# Editing a nanobody against a fungal LYR protein

The target is a Complex 1 LYR protein domain-containing protein from Agaricomycetes. The site is a mostly helical surface that mixes aromatic and aliphatic side chains with charged ones and takes in a neighbouring loop.

Target sequence: MASQPTRLRVLALYKELHRLGRDYDPSYNFHGKLRRMFEKNKDLTDEAEIEKAIKFGEYIKNETLALYSLRKYRHLRRMYPPNTKPDS

Starting nanobody (VHH): QVQLQESGGGLVQPGGSLRLSCAASGSLFSLNSMGWYRQTPGNQRELVATIYGEDLALYADSLKGRFTISRENAENTVYLQMNSLKPEDTAIYYCKYAEFDSSGEPLEYWGQGTQVTVSS

Backbone model:
């Protein structure tokens, strides 16, 4: 059985991903698919397998955030085109 | 470890379609993601679409609606259906497989890439 600190980590990650899904695409069933994924892993008891599942969720979070950052950058470039070459 | 075999690239006219496939083989983990990135010369690889586990997908914003990623049951193969292709879709398309070891680090594997060229 997963420890209480581990269960709290999983809940916190789920809530964070659920919040991020609000900004993804209203027509895509992000929240339903997210719920299904977490339900498949809810009964894990092996600490190594639980840690892998948490890292998988964190990977999804980080990739979602990167997508949102690129979305914001492209919007700002369209609204405020640079007069000089950007760094990088 | 994990080996990826991509196929389906080629030359296509604007407005046309292609279907890319990527088969993963080797010692595969049940918790993984598979996806597609693309790269033009002088630029970083950019996300096209990734599917996490069985059916949670993220798409690049500019591609949504034209491209669909899918994954076959009981197989470790992902597909990218690309419709209404435009010249700006010309790139090398790379398959990526990601899984996680016990230390929590992602183990990422990349295919060799398949060229997609959209030109009249």
């Amino acid at each position: 059985m997963a420890s209480q600190p581990t269960r709290l980590r999983v809940l916190a990650l789920y809530k964070e991903l659920h919040r991020l899904g609000r900004d993804y695409d209203p027509s895509y069933n992000f929240h339903g698919k997210l719920r299904r994924m977490f339900e498949k892993n809810k009964d894990l008891t092996d600490e190594a397998e639980i840690e892998k599942a948490i890292k998988f969720g964190e990977y999804i979070k980080n990739e979602t955030l990167a997508l949102y950052s690129l979305r914001k950058y492209r919007h700002l470039r369209r609204m405020y085109p640079p007069n000089t070459k950007p760094d990088s | 470890q994990v080996q990826l075999q991509e196929s389906g690239g080629g030359l296509v006219q604007p407005g046309g379609s292609l279907r890319l496939s990527c088969a993963a083989s080797g010692s595969l983990f049940s918790l993984n993601s598979m996806g597609w990135y693309r790269q033009t010369p002088g630029n970083q690889r950019e996300l096209v679409a990734t599917i996490y586990g069985e059916d949670l997908a993220l798409y690049a914003d500019s591609l949504k609606g034209r491209f669909t990623i899918s994954r076959e049951n009981a197989e470790n193969t992902v597909y990218l259906q690309m419709n209404s292709l435009k010249p700006e879709d010309t790139a090398i398309y790379y398959c990526k497989y990601a899984e996680f070891d016990s230390s929590g680090e992602p183990l990422e594997y990349w295919g060799q890439g398949t060229q997609v060229t959209v030109s009249s």

All structures and outcomes here are computed predictions, plausible but untested by experiment. Numbering runs sequentially along each chain and follows no antibody scheme. Each step edits the template, meaning the best design so far.

At the start, the binder's CDR2 lays Tyr52, Leu56 and Leu58 against the target and makes backbone hydrogen bonds to target Tyr24 and Tyr28. CDR3 gathers around target Tyr59, while binder Tyr37, Tyr52 and Lys96 converge on target Glu63.

## Step 1: F29I, N32R, L58D

The binder carrying F29I, N32R and L58D is predicted to bind far worse than the template. In the template, binder Phe29 rests on target Lys52, Asn32 grazes target Phe56, and Leu58 sits against target Tyr24 and Thr64.

The variant has no reliable pose, so its contacts are unknown. Stripping water from an aspartate where a leucine was packed could be costly, but the other edits may contribute too. The starting design remains the template.

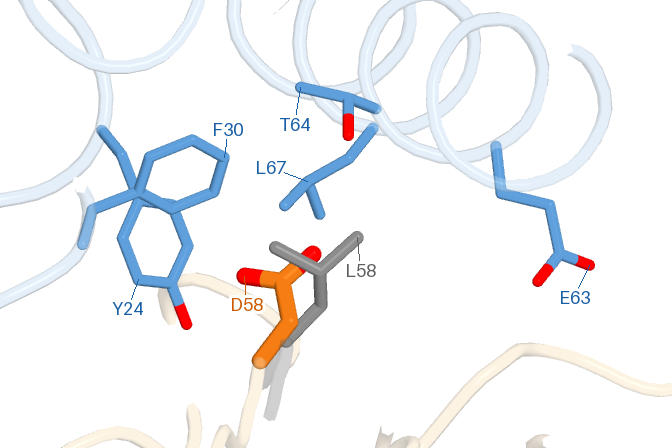
L58D overlaid on the template's pose, with the old side chain gray, the new one orange, and target Tyr24, Glu63 and Thr64 among the residues in blue. Here and below, any dashes link polar atoms that lie close in one sampled model; the text goes by what most predictions agree on, which may be fewer bonds.

## Step 2: N32K, L58Q, K96N

N32K, L58Q and K96N, when placed in the template, shift predicted binding sharply for the worse. Again the complex cannot be modelled with confidence.

Binder Asn32 has little contact to lose, but Lys96 in CDR3 hydrogen-bonds to target Tyr59 and forms a salt bridge with target Glu63, which a short, neutral asparagine cannot replace. Glutamine also puts a polar group where binder Leu58 packs. Either could matter, and the edits are dropped.

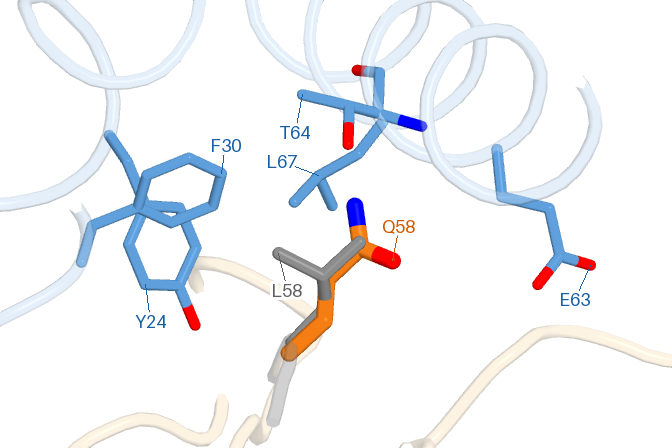
L58Q overlaid on the template's pose, near target Tyr24, Glu63 and Thr64.

## Step 3: L31M, Y52R

Following L31M and Y52R, the complex shows severely impaired binding in the prediction. Binder Leu31 in CDR1 normally touches target Ala53 and Phe56. Binder Tyr52 lies against target Phe56, Tyr59 and Ile60 and hydrogen-bonds to target Glu63.

Arginine could in principle pair with that glutamate, but it probably replaces the ring's packing poorly. No trustworthy pose is available to check this, and the template stays.

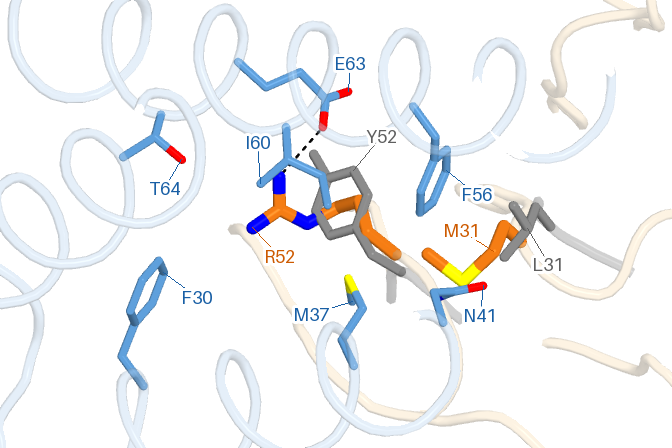
Y52R and L31M, with target residues including Phe56, Ile60 and Glu63.

## Step 4: D55E, Y59L

Computed against the template, D55E and Y59L come out positive for binding. Binder Asp55 in CDR2 forms salt bridges with target Lys33 and Arg36. The longer Glu55 pairs with target Arg36 and Lys40 and leans on target Met37, giving up a backbone hydrogen bond to target Tyr28. Binder Glu54 loses its own bridge to that Lys40.

Binder Leu59 keeps the backbone hydrogen bond to target Tyr24, which evidently needs no ring. Neither edit can take sole credit, and both enter the template.

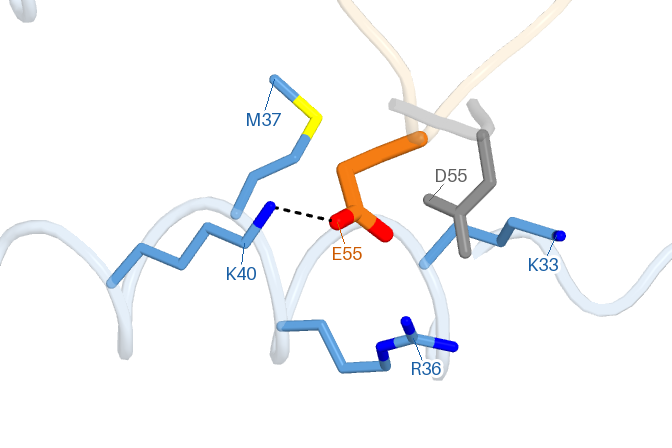
D55E beside target Lys33, Arg36, Met37 and Lys40.

## Step 5: G53V, A57W, L59I

With G53V, A57W and L59I, the binder underperforms the template in modelled binding. Binder Trp57 adds packing against target Tyr28, and positions 57 and 59 keep their backbone hydrogen bonds. Binder Val53 finds no lasting partner, where glycine brushed target Phe56.

Nearby, binder Glu55 loses target Met37 and Lys40, and Leu56 loses target Phe30. The extra bulk may nudge CDR2 out of place, outweighing the contacts gained. These edits are discarded.

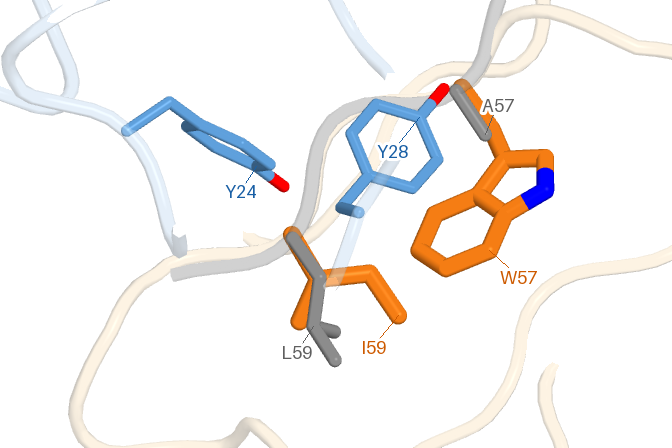
A57W and L59I beside target Tyr24 and Tyr28.

## Step 6: G53S, L56F, A57I

Placing G53S, L56F and A57I in the template shifts predicted binding favorably. Binder Leu56 contacts target Tyr28, Phe30, Met37 and Ile60, whereas the new phenylalanine sits among target Phe30, Lys33, Leu34 and Ile60. A larger, flat hydrophobe plausibly fills this mostly nonpolar patch better.

Binder Ile57 retains the backbone bond to target Tyr28, Ser53 makes no steady contact, and Thr50 gains a hydrogen bond to target Glu63. The benefit may be shared among the edits, and all three carry forward.

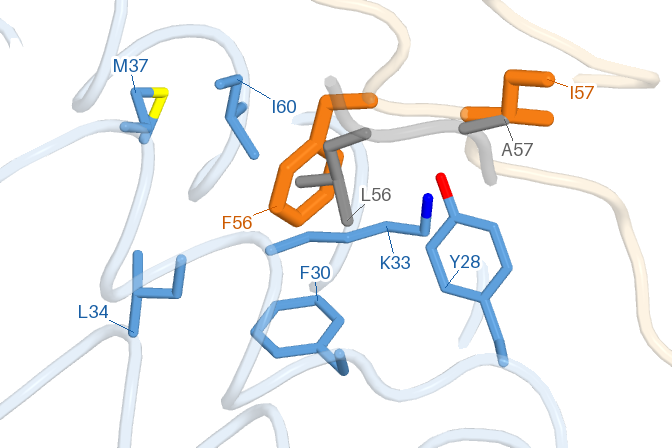
L56F and A57I among target Tyr28, Phe30, Lys33, Leu34, Met37 and Ile60.

## Step 7: N32F, E54W, F56Y

After N32F, E54W and F56Y, expected binding is greatly impaired, and no dependable pose emerges. Binder Asn32 and Glu54 make little contact in this template, while binder Phe56 is well packed.

Tyrosine would bring a hydroxyl near target Phe30, Leu34 and Ile60, whose side chains cannot hydrogen-bond to it. The other new rings might also crowd the interface. The template is unchanged.

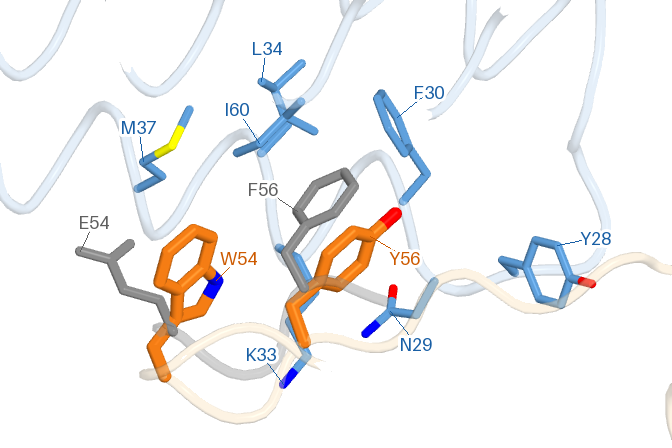
F56Y and E54W, with target residues including Phe30, Lys33, Leu34 and Met37.

## Step 8: L31V, F56N, E108Q

The computed outcome of L31V, F56N and E108Q is strongly negative for binding, and the variant cannot be placed reliably. Asparagine removes the binder's ring from the patch around target Phe30, a likely cost.

Valine also shortens the side chain that meets target Lys52 and Phe56, and glutamine neutralizes binder Glu108, a hydrogen-bond partner of target Tyr59. None is kept.

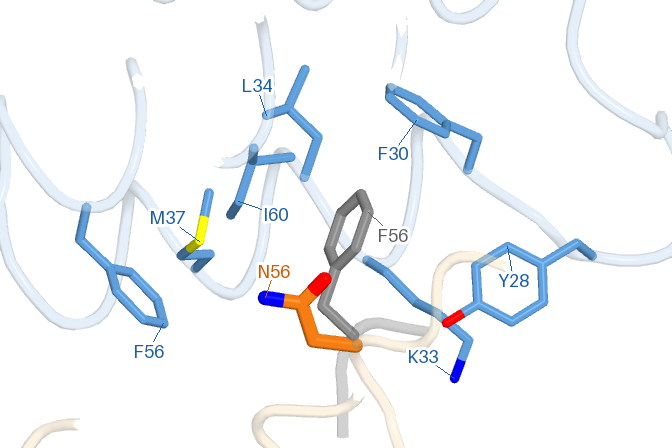
F56N overlaid on the template's pose, near target Phe30, Leu34, Met37 and Ile60.

## Step 9: S33A, F56L, I57E

The binder carrying S33A, F56L and I57E falls far short of the template in predicted binding. Binder Leu56 returns to its earlier partners, giving up target Lys33 and Leu34. Binder Glu57 packs against target Tyr28 and makes backbone bonds to it and to target Tyr24, while Ala33, like the serine, only skims the target.

The contacts alone do not explain so large a drop. Losing the ring and placing a charge beside target Tyr28 may both count. The template stands.

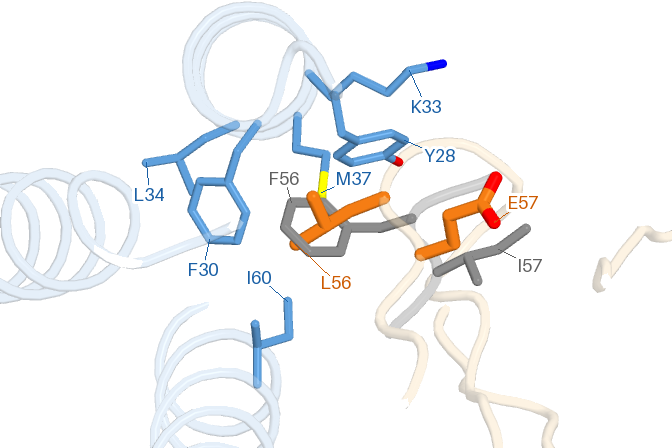
F56L and I57E, with target residues including Tyr28, Phe30, Leu34 and Ile60.

## Step 10: S33A, E55D, S102R

S33A, E55D and S102R, once in the template, move modelled binding in a favorable direction. Binder Glu55 has only glancing contacts by now, whereas Asp55 forms a salt bridge and a backbone hydrogen bond with target Lys33. Its neighbour Glu54 gains a bridge to target Lys40 and packing against target Met37 and Phe56.

Binder Ala33 has no stable contact, Arg102 just reaches target Ala48, and CDR3 loses backbone bonds to target Lys55. The gain therefore seems to arise in CDR2, though no edit is isolated. Since step 4 made the opposite swap at position 55, the preferred acid may depend on its neighbours. All three edits join the template.

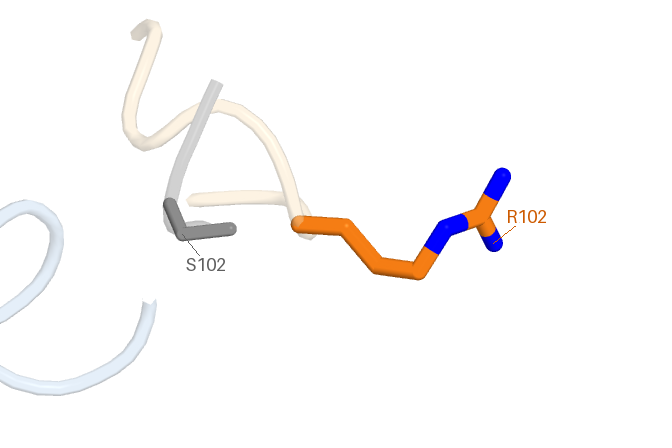
S102R, with the previous binder overlaid on the new pose and no target residue near enough to draw.

## Step 11: L31W, F56H, L59I

Following L31W, F56H and L59I, predicted binding is much weaker, with no credible pose. Binder Phe56 now contacts target Phe30, Lys33, Leu34, Met37 and Ile60, and the smaller, more polar histidine probably suits them poorly.

Tryptophan may also be too large where binder Leu31 meets target Lys52 and Phe56. Binder Leu59 interacts through its backbone, so it is a less obvious suspect. The edits are dropped.

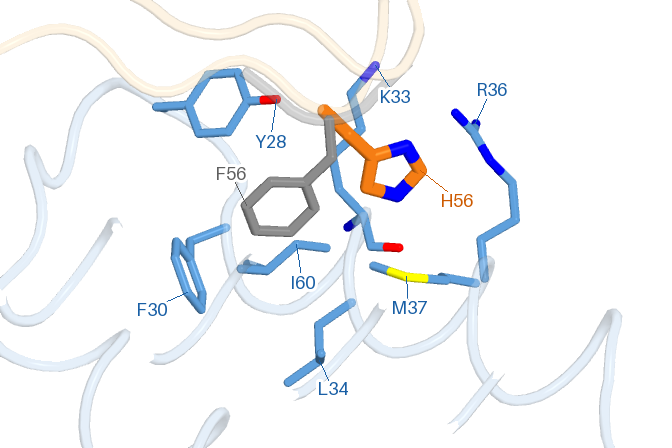
F56H overlaid on the template's pose, near target Phe30, Lys33, Leu34, Met37 and Ile60.

## Step 12: Y52I, G104K

Set against the template, Y52I and G104K compute as heavily negative for binding. Binder Ile52 still touches target Phe56, Tyr59 and Ile60 but lacks tyrosine's hydrogen bond to target Glu63. Binder Glu54 also loses its salt bridge and packing.

Binder Lys104 gains a backbone bond to target Lys55, although it brings a like charge. Together with step 3, this suggests that position 52 benefits from both ring and hydroxyl. The template stays.

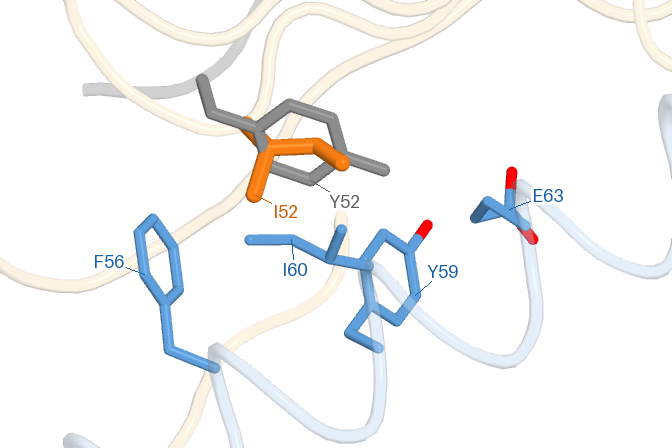
Y52I beside target Phe56, Tyr59, Ile60 and Glu63.

## Step 13: E54K, L58V

With E54K and L58V, the binder is expected to underperform the template by a wide margin. Binder Lys54 turns a salt bridge with target Lys40 into a close approach of positive charges. The shorter Val58 touches target Leu67 in place of target Tyr24, Glu63 and Thr64.

The salt bridges from binder Asp55 and Lys96 disappear too. Repulsion and lost packing probably combine, and neither edit is kept.

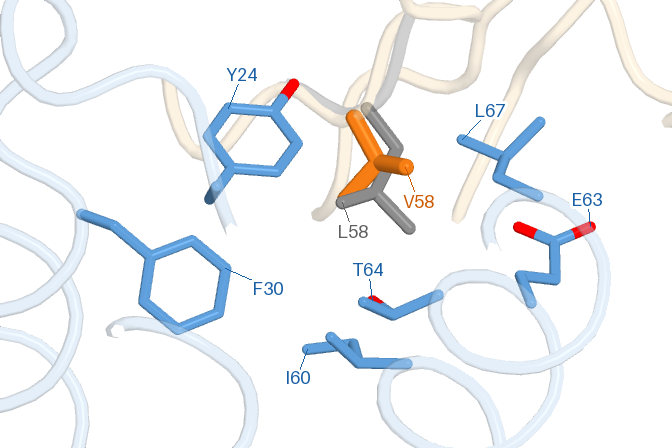
L58V, with target residues including Tyr24, Glu63, Thr64 and Leu67.

## Step 14: L31I, L59Y, G104A

Putting L31I, L59Y and G104A into the template shifts computed binding unfavorably. Binder Ile31 keeps target Phe56 but loses target Lys52, perhaps because it branches closer to the backbone. Binder Tyr59 preserves the backbone bond to target Tyr24, and Ala104 hardly meets target Lys55, much like glycine.

Binder Asp55 gains a bridge to target Arg36, but Glu54 loses its bridge and packing, which may cost more. The template is retained.

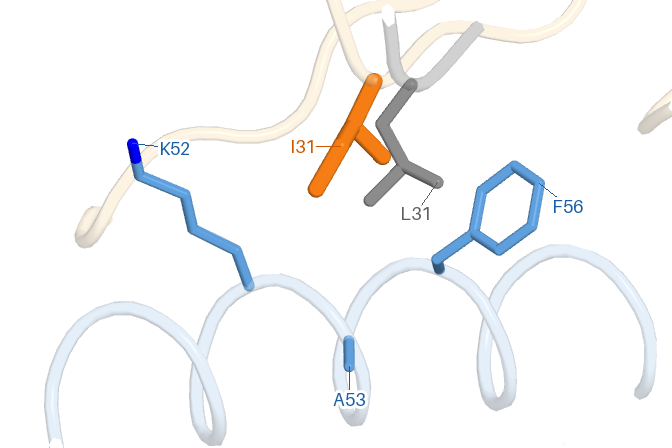
L31I beside target Lys52, Ala53 and Phe56.

## Step 15: S103M, G104P

After S103M and G104P, the modelled complex shows badly impaired binding and an uncertain pose. Binder Ser103 has no steady partner and Gly104 only grazes target Lys55, so lost contacts do not explain this.

Proline restricts the backbone where glycine allows unusual angles. It may distort CDR3, whose Phe100 and Pro106 rest on target Tyr59. Both edits are discarded.

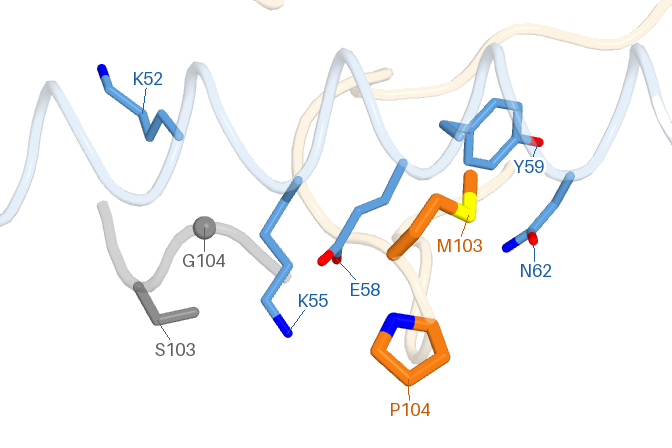
G104P and S103M overlaid on the template's pose, near target Lys55, Glu58 and Tyr59.

## Step 16: L31R, L58E

Computed against the template, L31R and L58E are sharply negative for binding. Binder Arg31 trades packing on target Lys52 and Phe56 for a hydrogen bond to target Asn41. Binder Glu58 hydrogen-bonds to target Thr64 but no longer packs against target Tyr24 or Glu63.

Binder Tyr52 also loses its hydrogen bond to that glutamate. The new polar contacts apparently fail to repay the loss of the leucines, so the template stays.

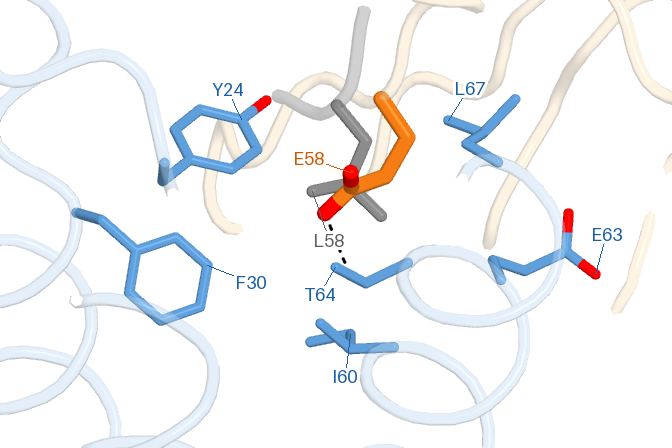
L58E, with target residues including Tyr24, Glu63 and Thr64.

## What this target wants from a binder

The best design comes from step 10 and is predicted to bind far better than the start. It carries S33A, G53S, L56F, A57I, Y59L and S102R, with position 55 back at aspartate.

Final sequence: QVQLQESGGGLVQPGGSLRLSCAASGSLFSLNAMGWYRQTPGNQRELVATIYSEDFILLADSLKGRFTISRENAENTVYLQMNSLKPEDTAIYYCKYAEFDRSGEPLEYWGQGTQVTVSS

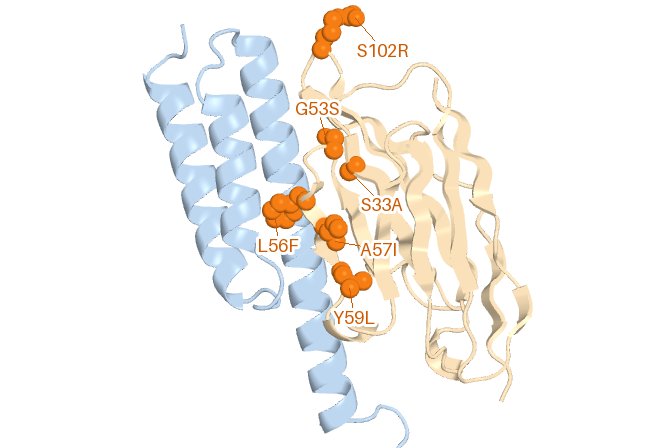
The final complex, with the target pale blue, the binder pale orange and side chains that differ from the start as orange spheres.

Edits always came in groups, so preferences at single positions are inferences. The predictions favor a hydrophobic core built on the binder's CDR2: phenylalanine at 56 against target Phe30, Leu34, Met37 and Ile60, leucine at 58 against target Tyr24 and Thr64, and tyrosine at 52 to pack while hydrogen-bonding to target Glu63. Binder Leu31 extends the packing to target Lys52 and Phe56. Binder positions 57 and 59 hold the target's loop mainly through backbone bonds, and isoleucine and leucine fit there.

Around this core, the predictions favor acids at binder 54 and 55, facing target Lys40 and Lys33. The best design also keeps binder Lys96 paired with target Glu63, CDR3 packed around target Tyr59, and framework Glu46 and Asp61 paired with target Arg74 and Arg71.

The changes to avoid on the binder, as predicted, are polar side chains at 56, polar or shorter ones at 58, a positive charge at 54, replacement of Tyr52 or Leu31, and probably the loss of glycine at 104.